The target is a PDZ domain-containing protein from Ixodidae, the hard ticks.

Target sequence: MDGRMRVTVRRTKPVLGIAIEGGNNTSQQLPRIISIHDSGAASEAGGLQTGHVILEVQGVSTRRMSHGHVAKMIADAYYGSPGGVSLLVGQGPARPRRQSVMIVDD

Starting binder sequence: GKKYEINYIEILIVSPDSLLAEVEIIDENGERENYELEFPYKDIDLDNFSEDDVIEKLKEILKQ

Co-folded model of the target and the binder:
């Protein structure tokens, strides 16, 4: 599929440094990168961008993975070896920001 | 109860053992509060974990 690319983030730093949203258990069914921290290995490696949808982790499709499983699989891969984590990413649709409200009972 | 606007929630992959949630909320007076919440993988239901779990934990902290 056009626009897809495979990015490997080797374990060159103590922290991977990505934030993700989404997963099969959420309204954003495919996980998406929402921030990349300047101090982390992901920023240093290059290739990943905010807005990228994560299509595979370590060659395994994310289509049926919950948010928690995707996050843990990425963490296990990155922190488990110097080879780091391999992600297949693609362009995702723009996501409008929504403000959420919560009410705390006294 | 007290009403808060959630400015952002970021769920970060920063350690082998836990997820870290960074949250900024805004109270009714427009004042910002920042929280860092840790969710060890052993303590969460990976099949169902989402931003809702972060919000629920934050609500419990704010009730005190």
């Amino acid at each position: 599929m056009d626009g897809r690319m495979r990015v490997t983030v080797r374990r060159t730093k103590p922290v991977l440094g990505i934030a993700i949203e989404g997963g099969n258990n959420t309204s954003q069914q495919l996980p998406r990168i929402i921030s990349i921290h300047d101090s982390g290995a992901a920023s240093e490696a290059g290739g990943l961008q905010t807005g990228h949808v994560i299509l595979e982790v370590q060659g395994v499709s994310t289509r049926r993975m919950s948010h928690g499983h995707v996050a843990k699989m990425i963490a296990d891969a990155y922190y488990g070896s110097p080879g780091g984590v391999s992600l297949l990413v693609g362009q995702g649709p723009a996501r409008p920001r929504r403000q959420s409200v919560m009410i705390v009972d006294d | 109860g007290k009403k808060y606007e959630i400015n952002y929630i970021e769920i970060l992959i920063v350690s082998p053992d836990s997820l870290l949630a960074e949250v900024e909320i805004i109270d009714e007076n427009g004042e910002r509060e920042n929280y860092e919440l840790e969710f060890p993988y052993k303590d969460i239901d990976l099949d169902n974990f989402s931003e809702d779990d972060v919000i629920e934990k934050l609500k419990e902290i704010l009730k005190q």

All structures and outcomes here are computed predictions, and none has been tested by experiment.

## Round 1: I13K

Against the target, the I13K form is predicted to perform far worse than the parent sequence. Binder Ile13, on the first strand, fills a hydrophobic pocket lined by the target's Leu16, Ile18, Ile20, Ala71, Ile74 and Ala75. With lysine, the complex cannot be modelled reliably, probably because burying a charge in these surroundings is costly. Ile13 stays.

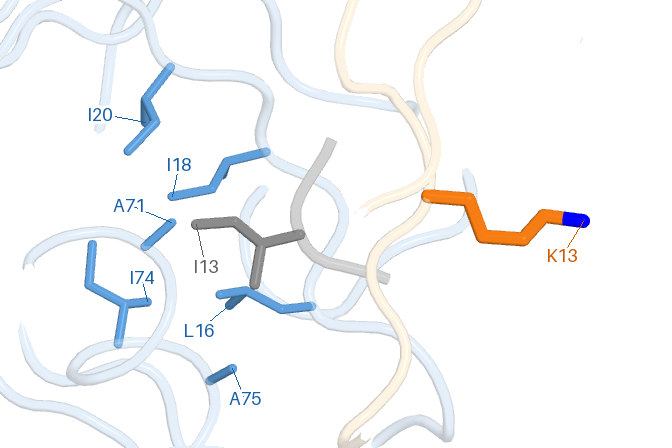
I13K laid onto the parent's pose near target Leu16, Ile18, Ile20 and Ala75, with the old side chain gray, the new one orange and target residues blue. The close-ups each come from a single predicted structure, whose polar contacts are dashed; the text follows the consensus of the predictions, so the two can differ.

## Round 2: L19D

The L19D variant is predicted to bind the target worse. Leu19, on the binder's second strand, rests against Ala71 in a target helix, whereas aspartate only grazes that residue and His67. Binder Val14 and Ser15 also lose contacts. A short, charged side chain seems a poor cover for this nonpolar spot, and leucine is kept.

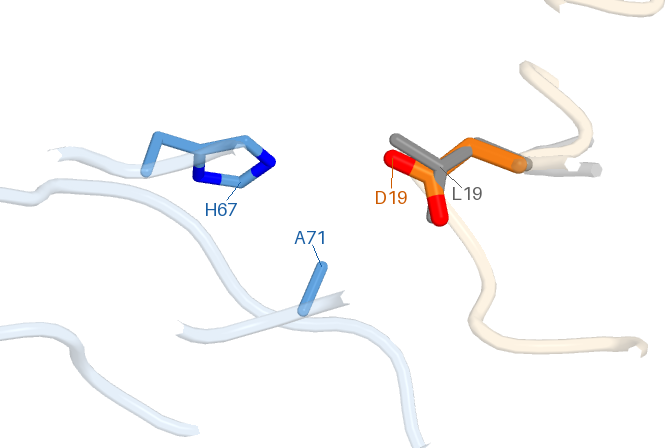
L19D beside target His67 and Ala71.

## Round 3: Y41H

Where Y41H is made, the binder's predicted affinity falls sharply. Tyr41 reaches from a binder loop to lie against the target's Lys72 and Ala75, and the histidine variant yields no dependable pose. The smaller, more polar ring may cover this face of the helix too poorly. Tyr41 remains.

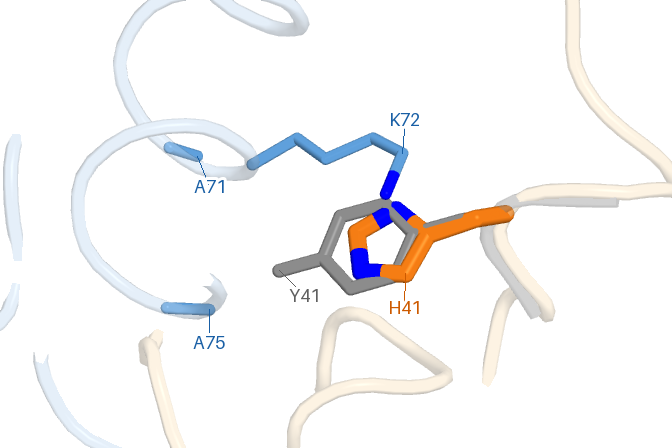
Y41H with target Ala71, Lys72 and Ala75.

## Round 4: Y4M

Against the target, the Y4M variant is expected to perform on par with the parent sequence. Binder Tyr4 belongs to a stretch that pairs with the target's C-terminal strand, making a backbone hydrogen bond to Met102 and packing against Met102 and Val104. Methionine gives up that packing and bonds to the backbone of target Ile103, while binder Lys2 switches from target Val104 to Asp105.

The pairing thus slides by one residue, and the new contacts apparently offset the old. With no clear gain, the change is not adopted.

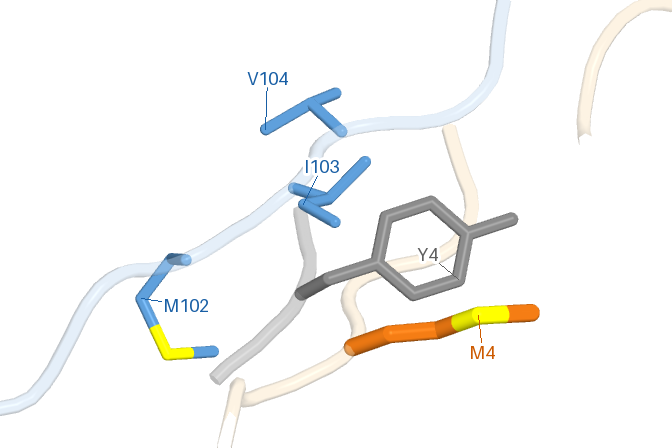
Y4M alongside target Met102, Ile103 and Val104.

## Round 5: P16R

P16R improves predicted binding over the parent sequence. Pro16, in a binder loop, touches only the target's Tyr79. Arginine keeps that contact, extends to Gly80 and forms a salt bridge with Asp76. Nearby, binder Ile13 replaces Ser15 as a hydrogen-bond partner of target Tyr79, and binder Glu10 gains a bond to target His37.

A long, positive side chain plausibly suits this helix end, where an acid sits next to an aromatic ring. P16R joins the parent sequence.

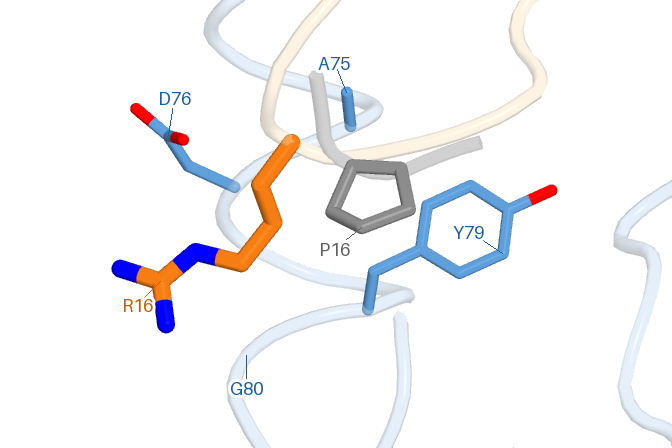
P16R near target Asp76, Tyr79 and Gly80.

## Round 6: I6A

With I6A, the binder is expected to bind less tightly. Binder Ile6 hydrogen-bonds to the backbone of target Ser100 and packs against Ser100 and Met102. Alanine pairs with target Val101 instead, as the strands slide much as they do with Y4M. This time the shift does not seem to repay the lost packing, so Ile6 is retained.

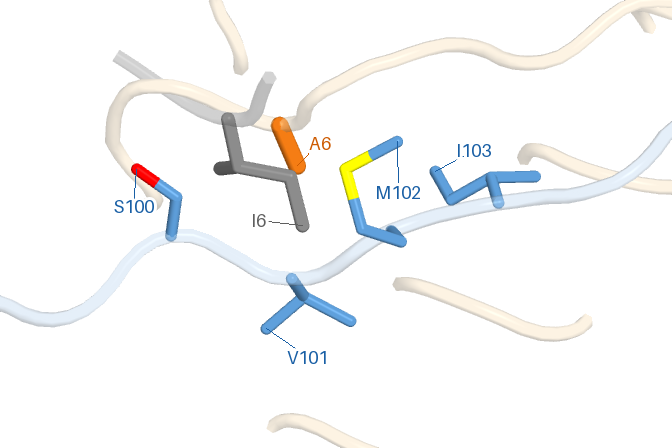
I6A beside the target strand from Ser100 to Ile103.

## Round 7: Y4L

Against the target, the Y4L form is predicted to do worse than the parent sequence. Leucine merely brushes target Val101 and Met102, losing tyrosine's packing and backbone bond without finding a new partner as methionine does. Farther away, the salt bridge between binder Arg16 and target Asp76 also breaks. Hydrophobicity alone appears insufficient here, and Tyr4 stays.

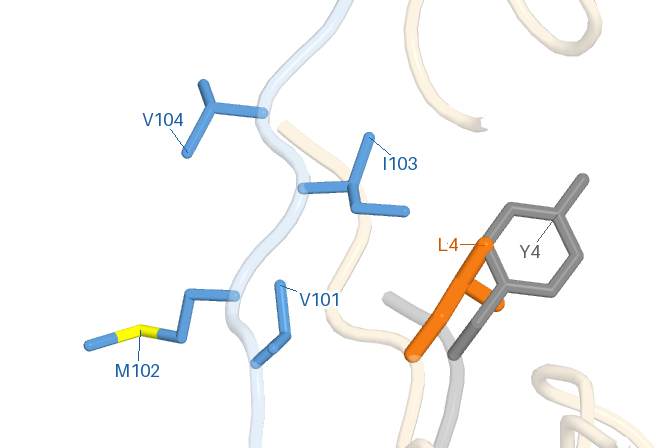
Y4L beside the target strand from Val101 to Val104.

## Round 8: I6V

The I6V variant is predicted to bind the target far worse. Valine is just one carbon short of the isoleucine that lies against target Ser100 and Met102, yet no trustworthy pose emerges. Since the still smaller alanine does less harm, size cannot explain this, and the contacts leave the severity unexplained. The parent sequence keeps Ile6.

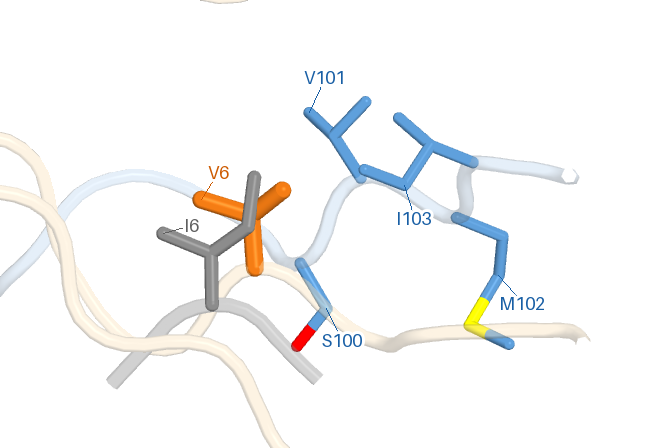
I6V with target Ser100, Val101, Met102 and Ile103.

## Round 9: E10K

Where E10K is made, the binder's modelled affinity slips. Glu10, on the binder's first strand, hydrogen-bonds to target Ser35 and His37 and touches Ala19. Lysine only leans on target Ile34, and binder Leu12 loses its contact with His37 as well. Losing the hold on His37 may be what matters in this parent sequence, which keeps its glutamate.

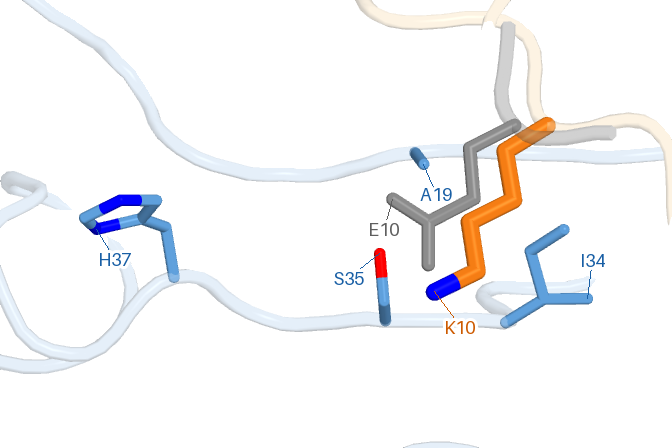
E10K among target Ala19, Ile34, Ser35 and His37.

## Round 10: L12I

Against the target, the L12I variant is expected to perform worse than the parent sequence. Binder Leu12 spans the target's Ala19 and His37, but isoleucine reaches only His37. A backbone hydrogen bond from binder Asn48 to target Asn25 also disappears. Branching closer to the backbone probably leaves less of this surface covered, and the change is dropped.

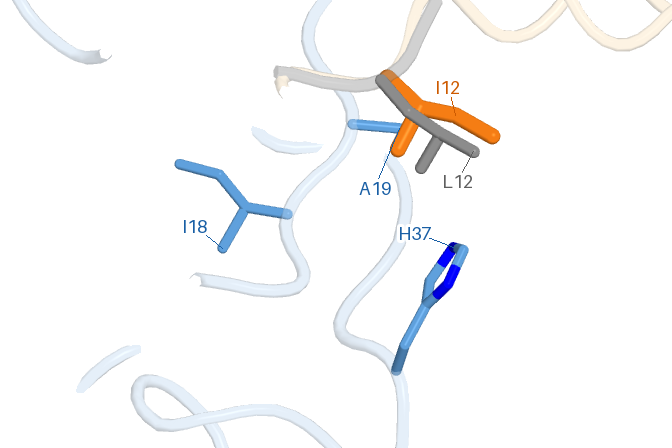
L12I near target Ile18, Ala19 and His37.

## Round 11: L12W

L12W greatly improves predicted binding over the parent sequence. Tryptophan keeps leucine's contacts with target Ala19 and His37 and spreads onto Gly17, Ile18, Ser35 and Ile36. Binder Ile13 picks up packing against target Leu16, although binder Glu10 loses its bond to His37.

The small side chains of target Gly17, Ala19 and Ser35 likely leave room for a broad, flat ring to bridge the neighbouring strands. L12W is carried forward alongside P16R.

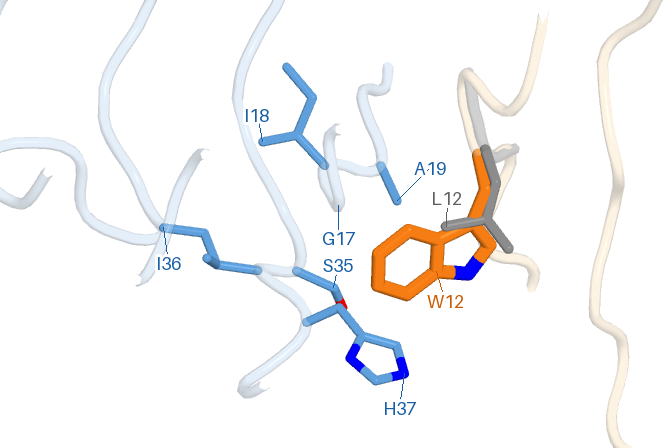
L12W with target Gly17, Ile18, Ala19, Ser35, Ile36 and His37.

## Round 12: E10K

With E10K, now in the Trp12 background, the binder is expected to bind about as tightly as the parent sequence. Binder Glu10 here touches target Ile34 and hydrogen-bonds to Ser35, while lysine packs against both. The glutamate no longer has a His37 bond to lose, which may be why the same change costs less than in round 9. Glu10 stays, as lysine offers no gain.

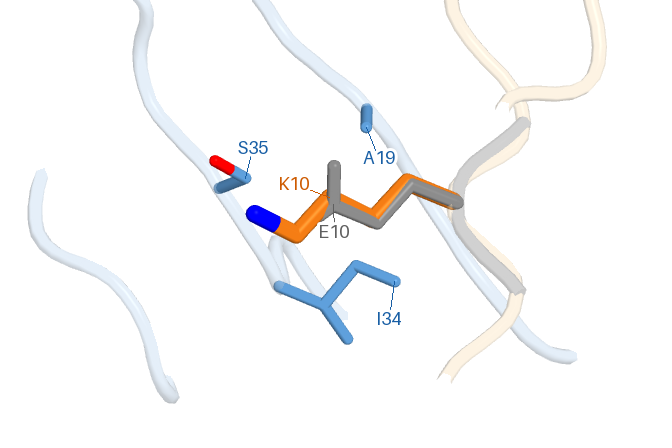
E10K near target Ala19, Ile34 and Ser35.

## Round 13: W12A

Against the target, the W12A form is predicted to perform far worse than the parent sequence. The ring's broad contact with the target strands vanishes and the binder shifts, leaving its Ala12 against target His67 and backbone-bonded to Ile20. The pairing with the target's C-terminal strand slides too. This suggests that a large side chain at position 12 helps fix the whole pose, and Trp12 is kept.

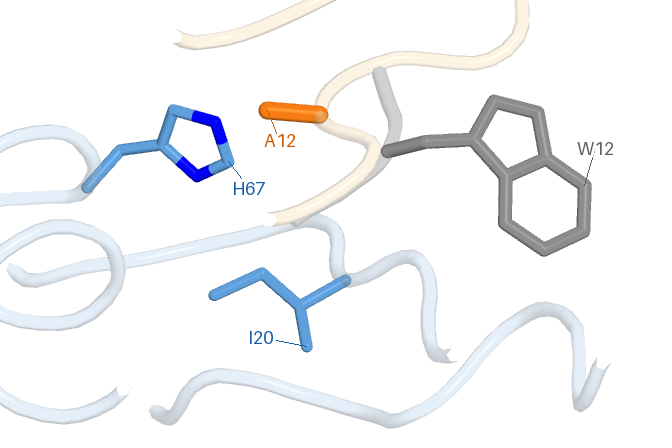
W12A, with the old binder laid onto the new pose, near target Ile20 and His67.

## Round 14: L62K

The L62K variant is predicted to bind the target about as well. Leu62, in the binder's helix, touches target Val104, and lysine does the same. Its hydrocarbon stem can presumably supply the contact while the charge faces solvent, which the pocket around position 13 is unlikely to allow. The parent sequence is unchanged.

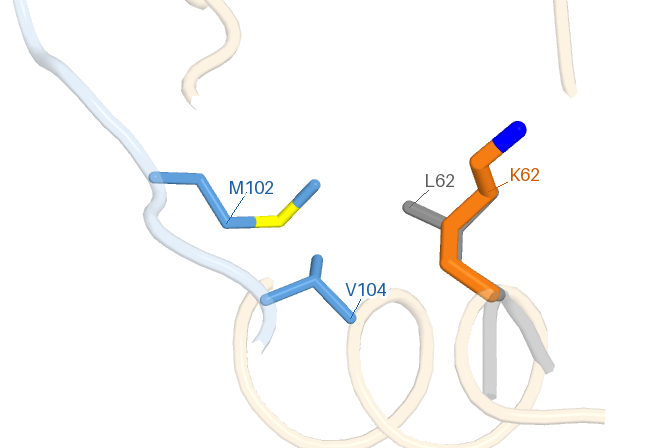
L62K beside target Met102 and Val104.

## Round 15: R16P

Where R16P restores the original proline, the binder's predicted affinity is preserved. The salt bridge to target Asp76 and the contact with Gly80 go, but packing against Tyr79 remains. Binder Ser15 regains its bond to Tyr79, and binder Ile13 trades its own for a backbone bond to target Gly17.

These contacts may compensate, or arginine may simply matter less once Trp12 is present. Arg16 remains in the parent sequence.

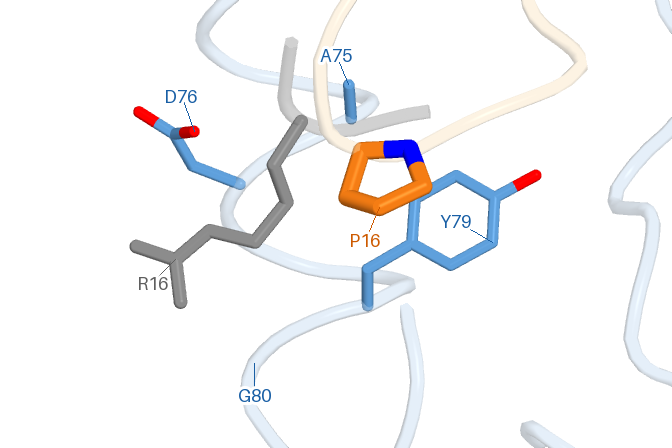
R16P near target Asp76, Tyr79 and Gly80.

## Round 16: Y41W

Against the target, the Y41W variant is expected to perform on par with the parent sequence. Binder Tyr41 now touches only target Lys72, and tryptophan adds Ala71 and Ala75. However, binder Leu19 loses target Ala71 and binder Ile13 loses target Leu16, so the gains and losses may cancel. Tyr41 is retained.

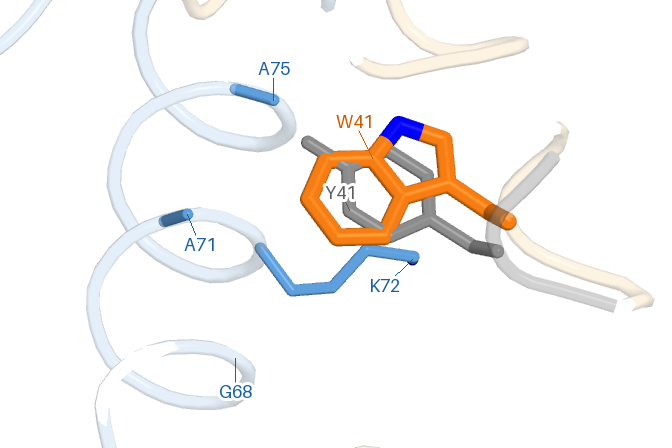
Y41W with target Gly68, Ala71, Lys72 and Ala75.

## What the target wants

The best design carries L12W and P16R and is predicted to bind far better than the starting binder, with a confidently modelled interface.

Final binder sequence: GKKYEINYIEIWIVSRDSLLAEVEIIDENGERENYELEFPYKDIDLDNFSEDDVIEKLKEILKQ

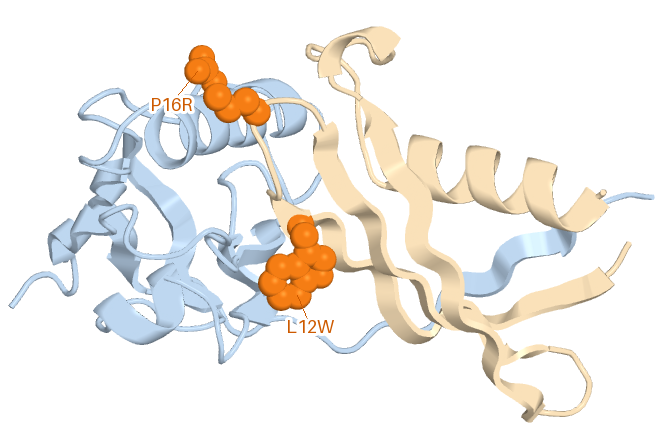
The whole final complex, with the target pale blue, the binder pale orange and the side chains that differ from the start as orange spheres.

The predictions favor a binder strand running along target Ile18 and Ile20, with hydrophobic Ile13 in the pocket and a broad aromatic at position 12 covering the surface from Ala19 to His37. Against the target helix, they favor leucine at binder position 19 and a large ring, tyrosine or tryptophan, at 41. Along the target's C-terminal strand, they favor isoleucine at binder position 6 and tyrosine or methionine at 4.

The edges look more forgiving. Binder Arg16 suits target Asp76, though proline does about as well once Trp12 is present, and in that background lysine is tolerated at binder positions 10 and 62. The predictions weigh against lysine at 13, aspartate at 19, histidine at 41, leucine at 4, alanine or isoleucine at 12, and any shortening of Ile6.